# Nanobody variants against a Kouleothrix copper-binding protein

The target was a copper-binding protein from Kouleothrix, or possibly one domain of it: METEQLLVPEISCNHCVRAISDAVNALPGVQLVTVDLAGKTVRVAHDRRTDLAAIMGAINEAGYEEIAVLT

The starting nanobody, numbered sequentially along the chain: EVQLVESGGGLVQPGGSLRLSCAASGRTDSIGYMAWFRQAPGQEREFVAGINWDGDDTLYADSVRGRFTNSRDNSKNTLYLQMNSLRAEDTAVYYCAASSLVVVKGRIGASDMDYWGQGTLVTVSS

In silico complex, binder last:
Amino acid sequence: METEQLLVPEISCNHCVRAISDAVNALPGVQLVTVDLAGKTVRVAHDRRTDLAAIMGAINEAGYEEIAVLT
Amino acid sequence: EVQLVESGGGLVQPGGSLRLSCAASGRTDSIGYMAWFRQAPGQEREFVAGINWDGDDTLYADSVRGRFTNSRDNSKNTLYLQMNSLRAEDTAVYYCAASSLVVVKGRIGASDMDYWGQGTLVTVSS
């Protein structure tokens, strides 16, 4: 089980969150997804059925191209 | 800041129904997630039901699934918990809680909640 924290500066509202949610939830092995709207961060807990690259790709496909990985 | 006020608690017989309300006020535009928790005497506060503030995804504790329905009315900034088929084990103080986090999959615990109501007592007794 790994947790990614991603800064997605283009998040502005709950509608944006829905788009990101739909994209990430389509991936296998995703257990928890939370969004901090004020901080513009997405947290994803996942197992080995997916990885960081797939998660970033799903968010990109939802229309959010700027993503920074936080450590 | 956000204020949460619960209402609707009371005494009910097993098999009965109650509807709890949680009125939110203040900076409600900052709320991303709301949930009901409950605490029976001598027990830790436990998750009952949670809902994203956009209203699409509701999760329930296994002990209440099929009996409780979580819903909201955005025009009134109010969260509802319809409790049907009540049992003695449902006796508890029910709390409304809110977080600025939006939970899109899974659930978050009491430690992630930013705001809490005062609680409303539900007693299920014959």

Every structure and binding effect described here is a computational prediction, not a measurement.

## 1. D56S and I108N

The nanobody's D56, in CDR2, grazed target R18, while I108, in CDR3, brushed target T34. Replacing them with serine and asparagine was predicted to destabilize the complex. The variant had no reliable binding pose, and such light contacts did not explain the loss. The starting design remained the incumbent, the design to beat.

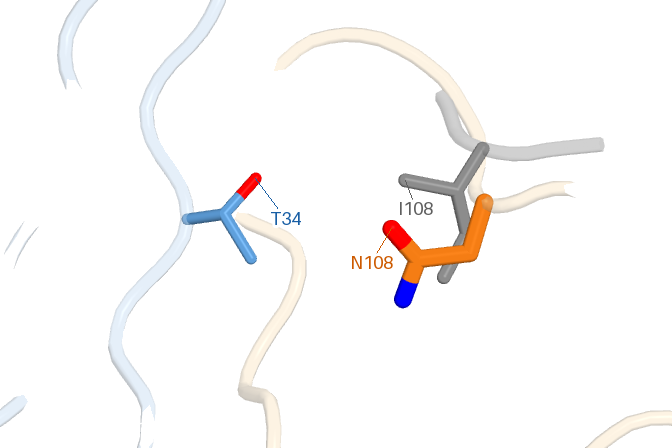
I108N near target T34, with the old side chain in gray, the new one in orange and target residues in blue. Throughout, dashed lines are the polar contacts of just the one model drawn; the description keeps to bonds found in a majority of the models.

## 2. D54R and V104T

In CDR2, D54 formed a salt bridge with R18 on the target's helix. In CDR3, V104 lay against target S21 and V33, sharing a backbone hydrogen bond with the latter. Together, D54R and V104T were predicted to stabilize the complex, and both were carried forward.

R54 now touched target N14, though its positive charge sat close to that of R18. T104 kept the S21 contact and the backbone bond but no longer packed against V33. Elsewhere, binder V103 gained contact with target T34, and binder V102 lost target L37. Threonine keeps valine's branched shape and may suit a polar neighbor like S21, but neither substitution could be credited alone.

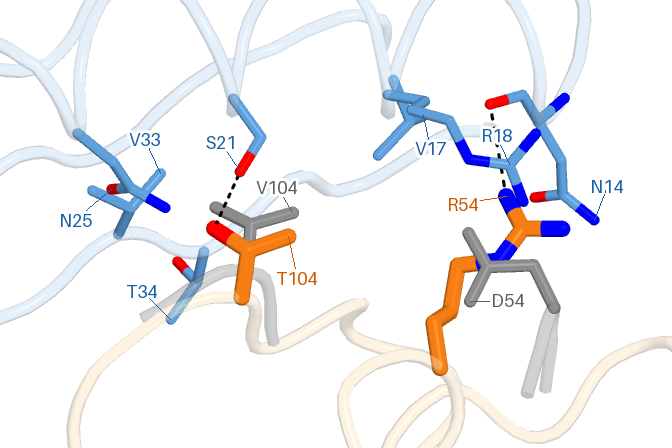
V104T and D54R with target N14, V17, R18, S21, N25, V33 and T34.

## 3. K105H and G106L

K105 in CDR3 rested against target N25, V30 and V33. It also hydrogen-bonded to the backbone of V30 and paired backbone to backbone with V33. Its neighbor G106 only skimmed target Q31 and L32.

With histidine and leucine in their places, the prediction was a strongly destabilized complex with no dependable pose. Histidine lacks lysine's reach, and leucine may have crowded a spot where glycine fitted.

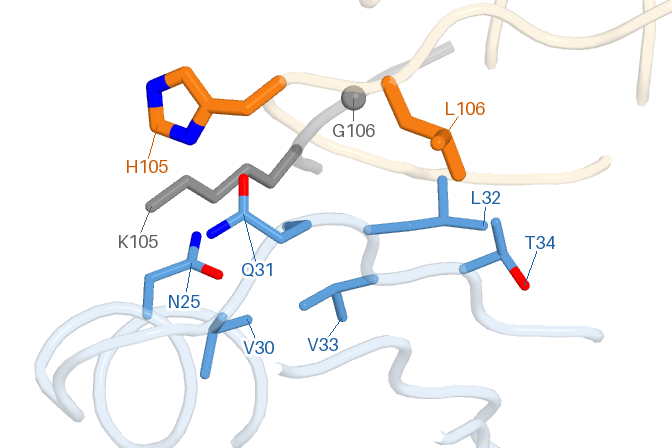
K105H and G106L laid onto the incumbent's pose, beside target N25 and V30 through T34.

## 4. V102A and T104S

The binder's V102 touched target V17 and T104 touched target S21, while their backbones bonded to V35 and V33 on a target strand. Trimming them to alanine and serine was predicted to destabilize the complex severely, leaving its geometry uncertain.

Both substitutions removed a branch at the beta carbon. Branched residues favor an extended backbone, so the pair may have lost strand character as well as packing.

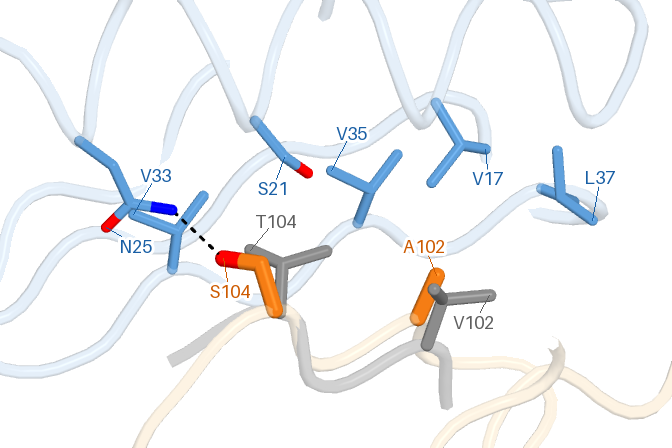
V102A and T104S with target V17, S21, N25, V33, V35 and L37.

## 5. L101N

L101 in CDR3 leaned on D36 of the target strand. Asparagine at this position was predicted to be highly destabilizing, and no trustworthy pose emerged. Although aspartate might seem to invite a polar partner, leucine's nonpolar surface was probably more useful here than a possible hydrogen bond.

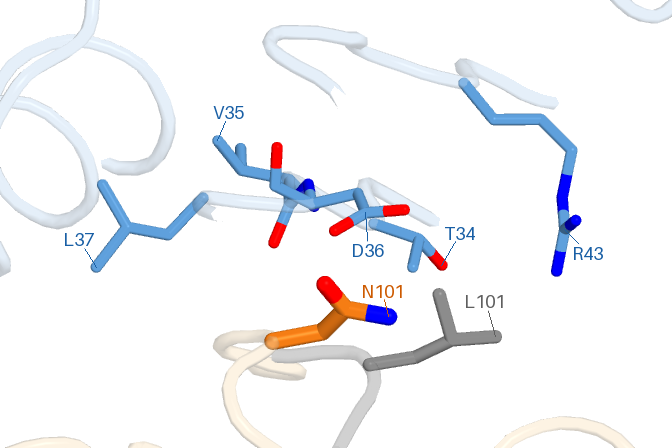
L101N among target T34, V35, D36, L37 and R43.

## 6. K105G

This substitution removed the binder side chain that lay across target N25, V30 and V33. A large predicted destabilization followed, with no clear placement of the nanobody. Glycine can still make backbone hydrogen bonds, but it offers none of lysine's packing and may have loosened the loop.

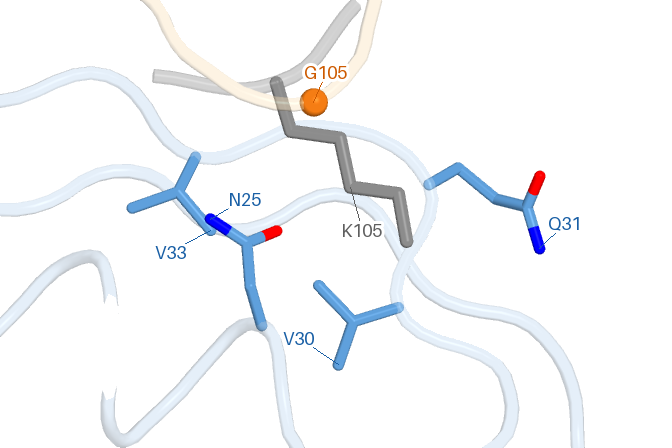
K105G near target N25, V30, Q31 and V33.

## 7. L101T

Threonine replaced the binder leucine that contacted target D36. The complex was predicted to be much less stable, and its arrangement was unresolved. Threonine suits strands, but it is shorter and more polar than leucine. As with asparagine, the missing hydrophobic bulk was a likely cause.

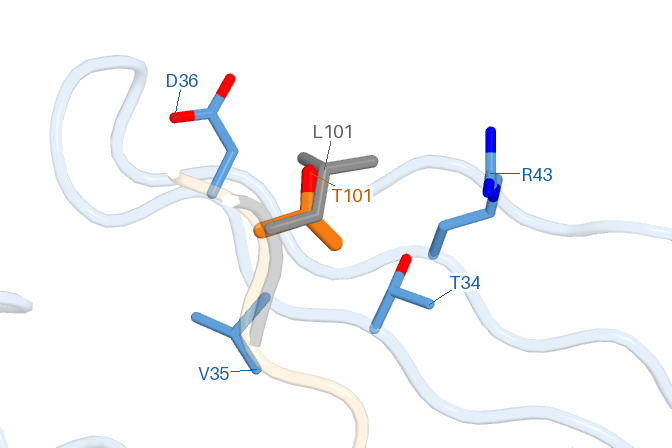
L101T beside target T34, V35, D36 and R43.

## 8. K105H

Here histidine alone replaced K105, the binder residue spanning target N25, V30 and V33. This was predicted to destabilize the complex sharply, with no credible pose.

The heavy loss in variant 3 therefore did not require G106L. A short, mostly uncharged ring probably could not match lysine's combination of lying along the surface and reaching the V30 backbone.

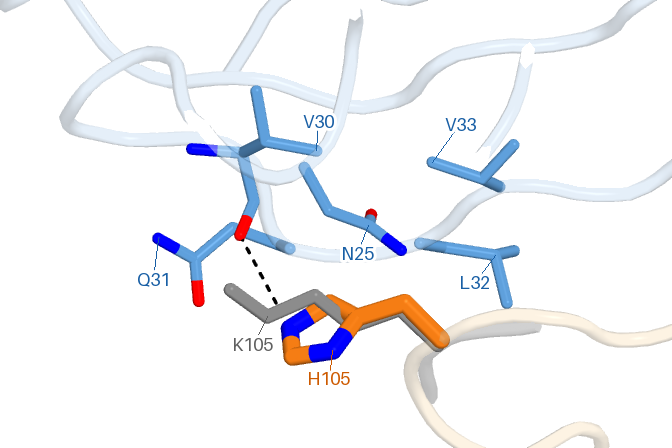
K105H with target N25, V30, Q31, L32 and V33.

## 9. L101K and V103Y

The binder's L101 and V103 sat against D36 and T34 on the target strand. Changing them to lysine and tyrosine greatly destabilized the predicted complex, and the binding mode became uncertain.

Lysine could in principle pair with D36, but it gave up leucine's compact nonpolar tip. Tyrosine may also have been too large, and the two effects could not be separated.

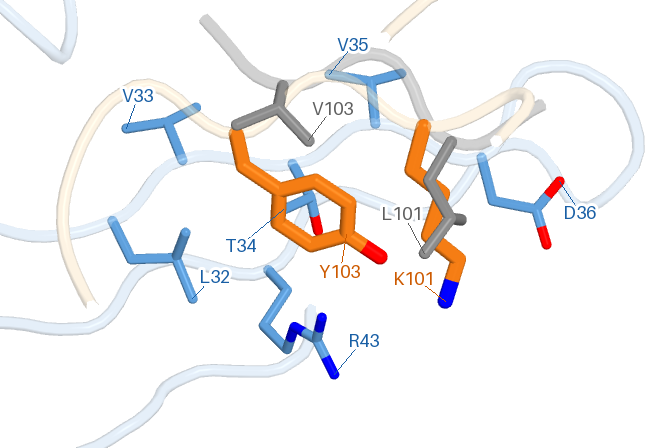
L101K and V103Y laid onto the incumbent's pose, along target L32 through D36 and R43.

## 10. L101R and K105R

Arginine replaced both binder L101, next to target D36, and binder K105, which reached the target's V30 backbone. The pair was predicted to be strongly destabilizing and yielded no convincing pose.

Again, a positive charge offered to D36 brought no evident benefit. At 105, arginine kept the charge but had a broader tip that may have fitted poorly. Either change could have been responsible.

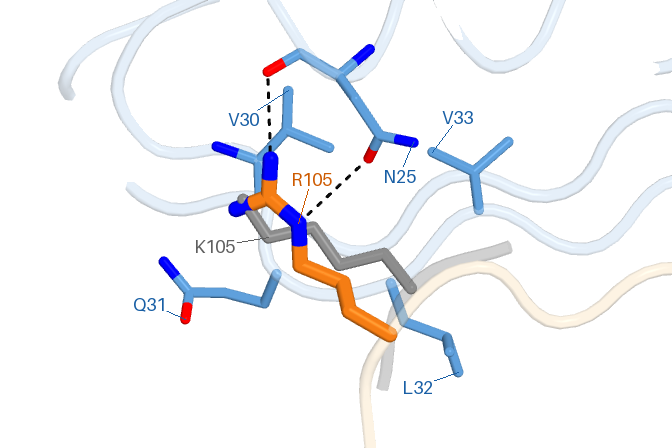
K105R near target N25, V30, Q31, L32 and V33.

## 11. V103N

V103 in CDR3 nestled against target T34. With asparagine there, predicted stability fell steeply and the nanobody could not be placed reliably. Valine lay between binder residues whose backbones bonded to the target, so its preference for a strand conformation may have mattered as much as its own contact.

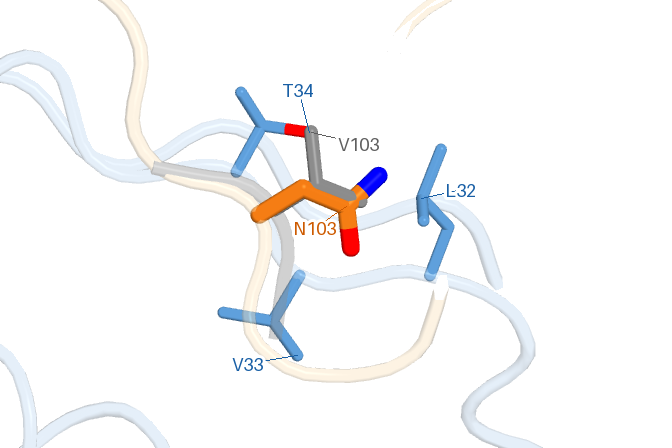
V103N beside target L32, V33 and T34.

## 12. S100Y and T104Q

The binder's S100 made only glancing contact with target V35, while T104 met target S21 and bonded to the V33 backbone. Tyrosine and glutamine at these positions were predicted to destabilize the complex heavily, and no pose was well supported.

Both added bulk, possibly more than the site could hold. Like serine in variant 4, glutamine also lacked the beta branch at 104, though neither was tested alone.

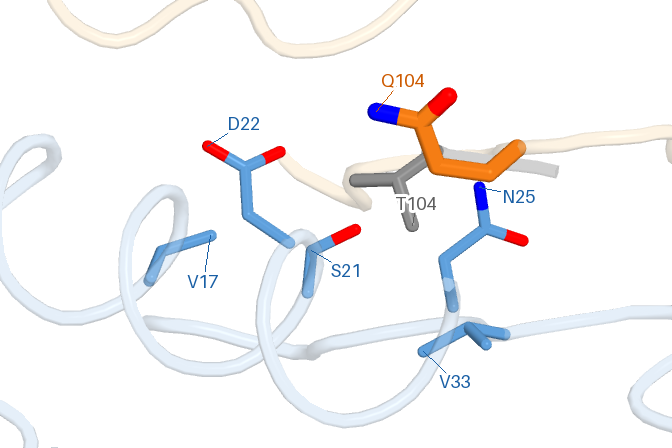
T104Q with target V17, S21, D22, N25 and V33.

## 13. V102I

The binder's V102 touched V17 on the target helix and hydrogen-bonded to the V35 backbone. Isoleucine was predicted to stabilize the complex, and this variant became the incumbent.

I102 kept both interactions and added packing against V35. Binder W53 gained contacts with target N14 and V17, while binder V103 lost T34. The extra carbon probably filled hydrophobic space between helix and strand without sacrificing the branched shape.

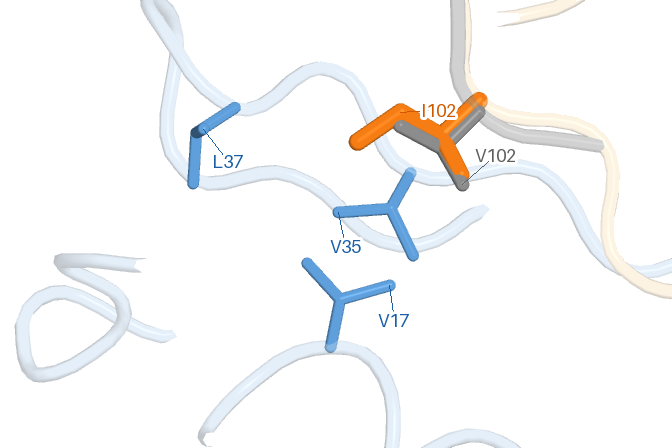
V102I among target V17, V35 and L37.

## 14. W53H and I102W

W53 in CDR2 covered target N14, V17 and R18, and binder I102 sat against target V17 and V35. Shrinking the first to histidine and enlarging the second to tryptophan was predicted to destabilize the complex drastically. No reliable pose remained.

Histidine offered less surface to the helix, while tryptophan may have overfilled the space at 102, though neither effect was isolated.

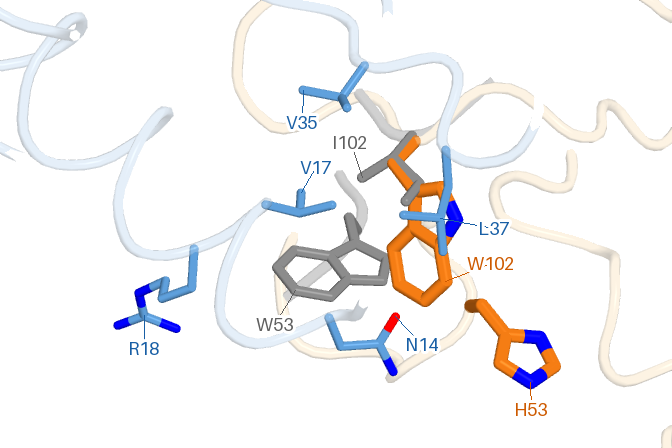
I102W and W53H with target N14, V17, R18, V35 and L37.

## 15. D112E

D112, late in CDR3, formed a salt bridge with target R43. Lengthening it to glutamate was predicted to stabilize the complex greatly, and the substitution joined the incumbent.

E112 kept the bridge. Elsewhere, binder R54 came to lie against target R18, and binder T104 gained a backbone hydrogen bond to target N25. The longer side chain may have reached R43 while letting the rest of the interface settle closer, although the contacts did not fully explain so large a gain.

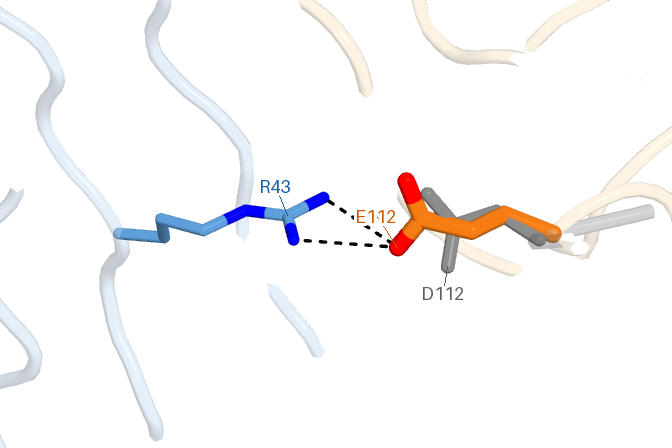
D112E and target R43.

## 16. W53S

Serine replaced the binder tryptophan that spread over target N14, V17 and R18. The substitution was predicted to destabilize the complex and was not kept.

S53 made no lasting contact with the target, and binder R54 lost a salt bridge to target D22 that it had in the incumbent. The large ring probably both covered the helix and helped position its neighbor.

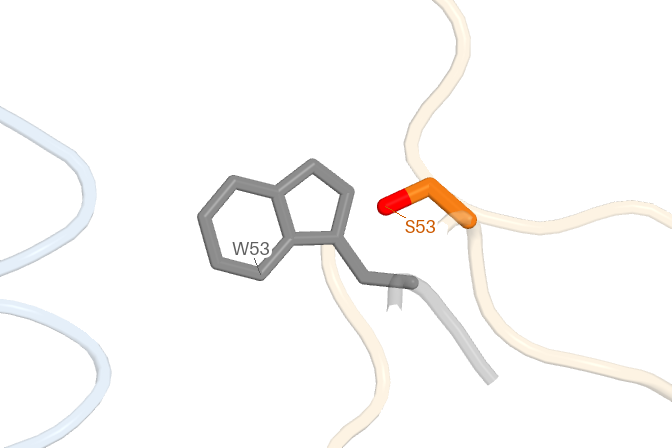
W53S, with the incumbent laid onto the new pose and no target residue near enough to draw.

## The resulting design and what the target favors

The best design overall came from variant 15 and carried D54R, V102I, V104T and D112E: EVQLVESGGGLVQPGGSLRLSCAASGRTDSIGYMAWFRQAPGQEREFVAGINWRGDDTLYADSVRGRFTNSRDNSKNTLYLQMNSLRAEDTAVYYCAASSLIVTKGRIGASEMDYWGQGTLVTVSS

It was predicted to form a far more stable complex than the starting nanobody, with a confidently modelled interface.

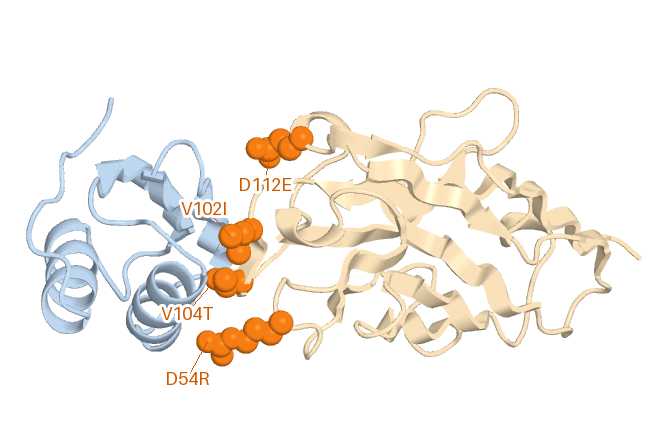
The whole final complex, with the target in pale blue, the binder in pale orange and the changed side chains as orange spheres.

The predictions favor a CDR3 that runs along the target's strand, with binder positions 102, 104 and 105 bonding to the backbone of target V35 and V33. They favor leucine at 101 against target D36, isoleucine at 102 against V17 and V35, and valine at 103. Position 104 appears to suit a small branched residue beside target S21, and 105 a lysine stretching across target N25, V30 and V33.

Around that core, they favor glutamate at 112 for target R43 and tryptophan at 53 over the helix. Arginine at 54 can pair with target D22 despite nearby R18, though its benefit was never separated from that of V104T.

The predictions argue against polar replacements at 101 or 103, shortening the side chain at 105, and removing the ring at 53. Large additions within the 100 to 106 stretch also fared badly, though always alongside another change. The isolated gains came from adding a single carbon while keeping the side chain's chemistry.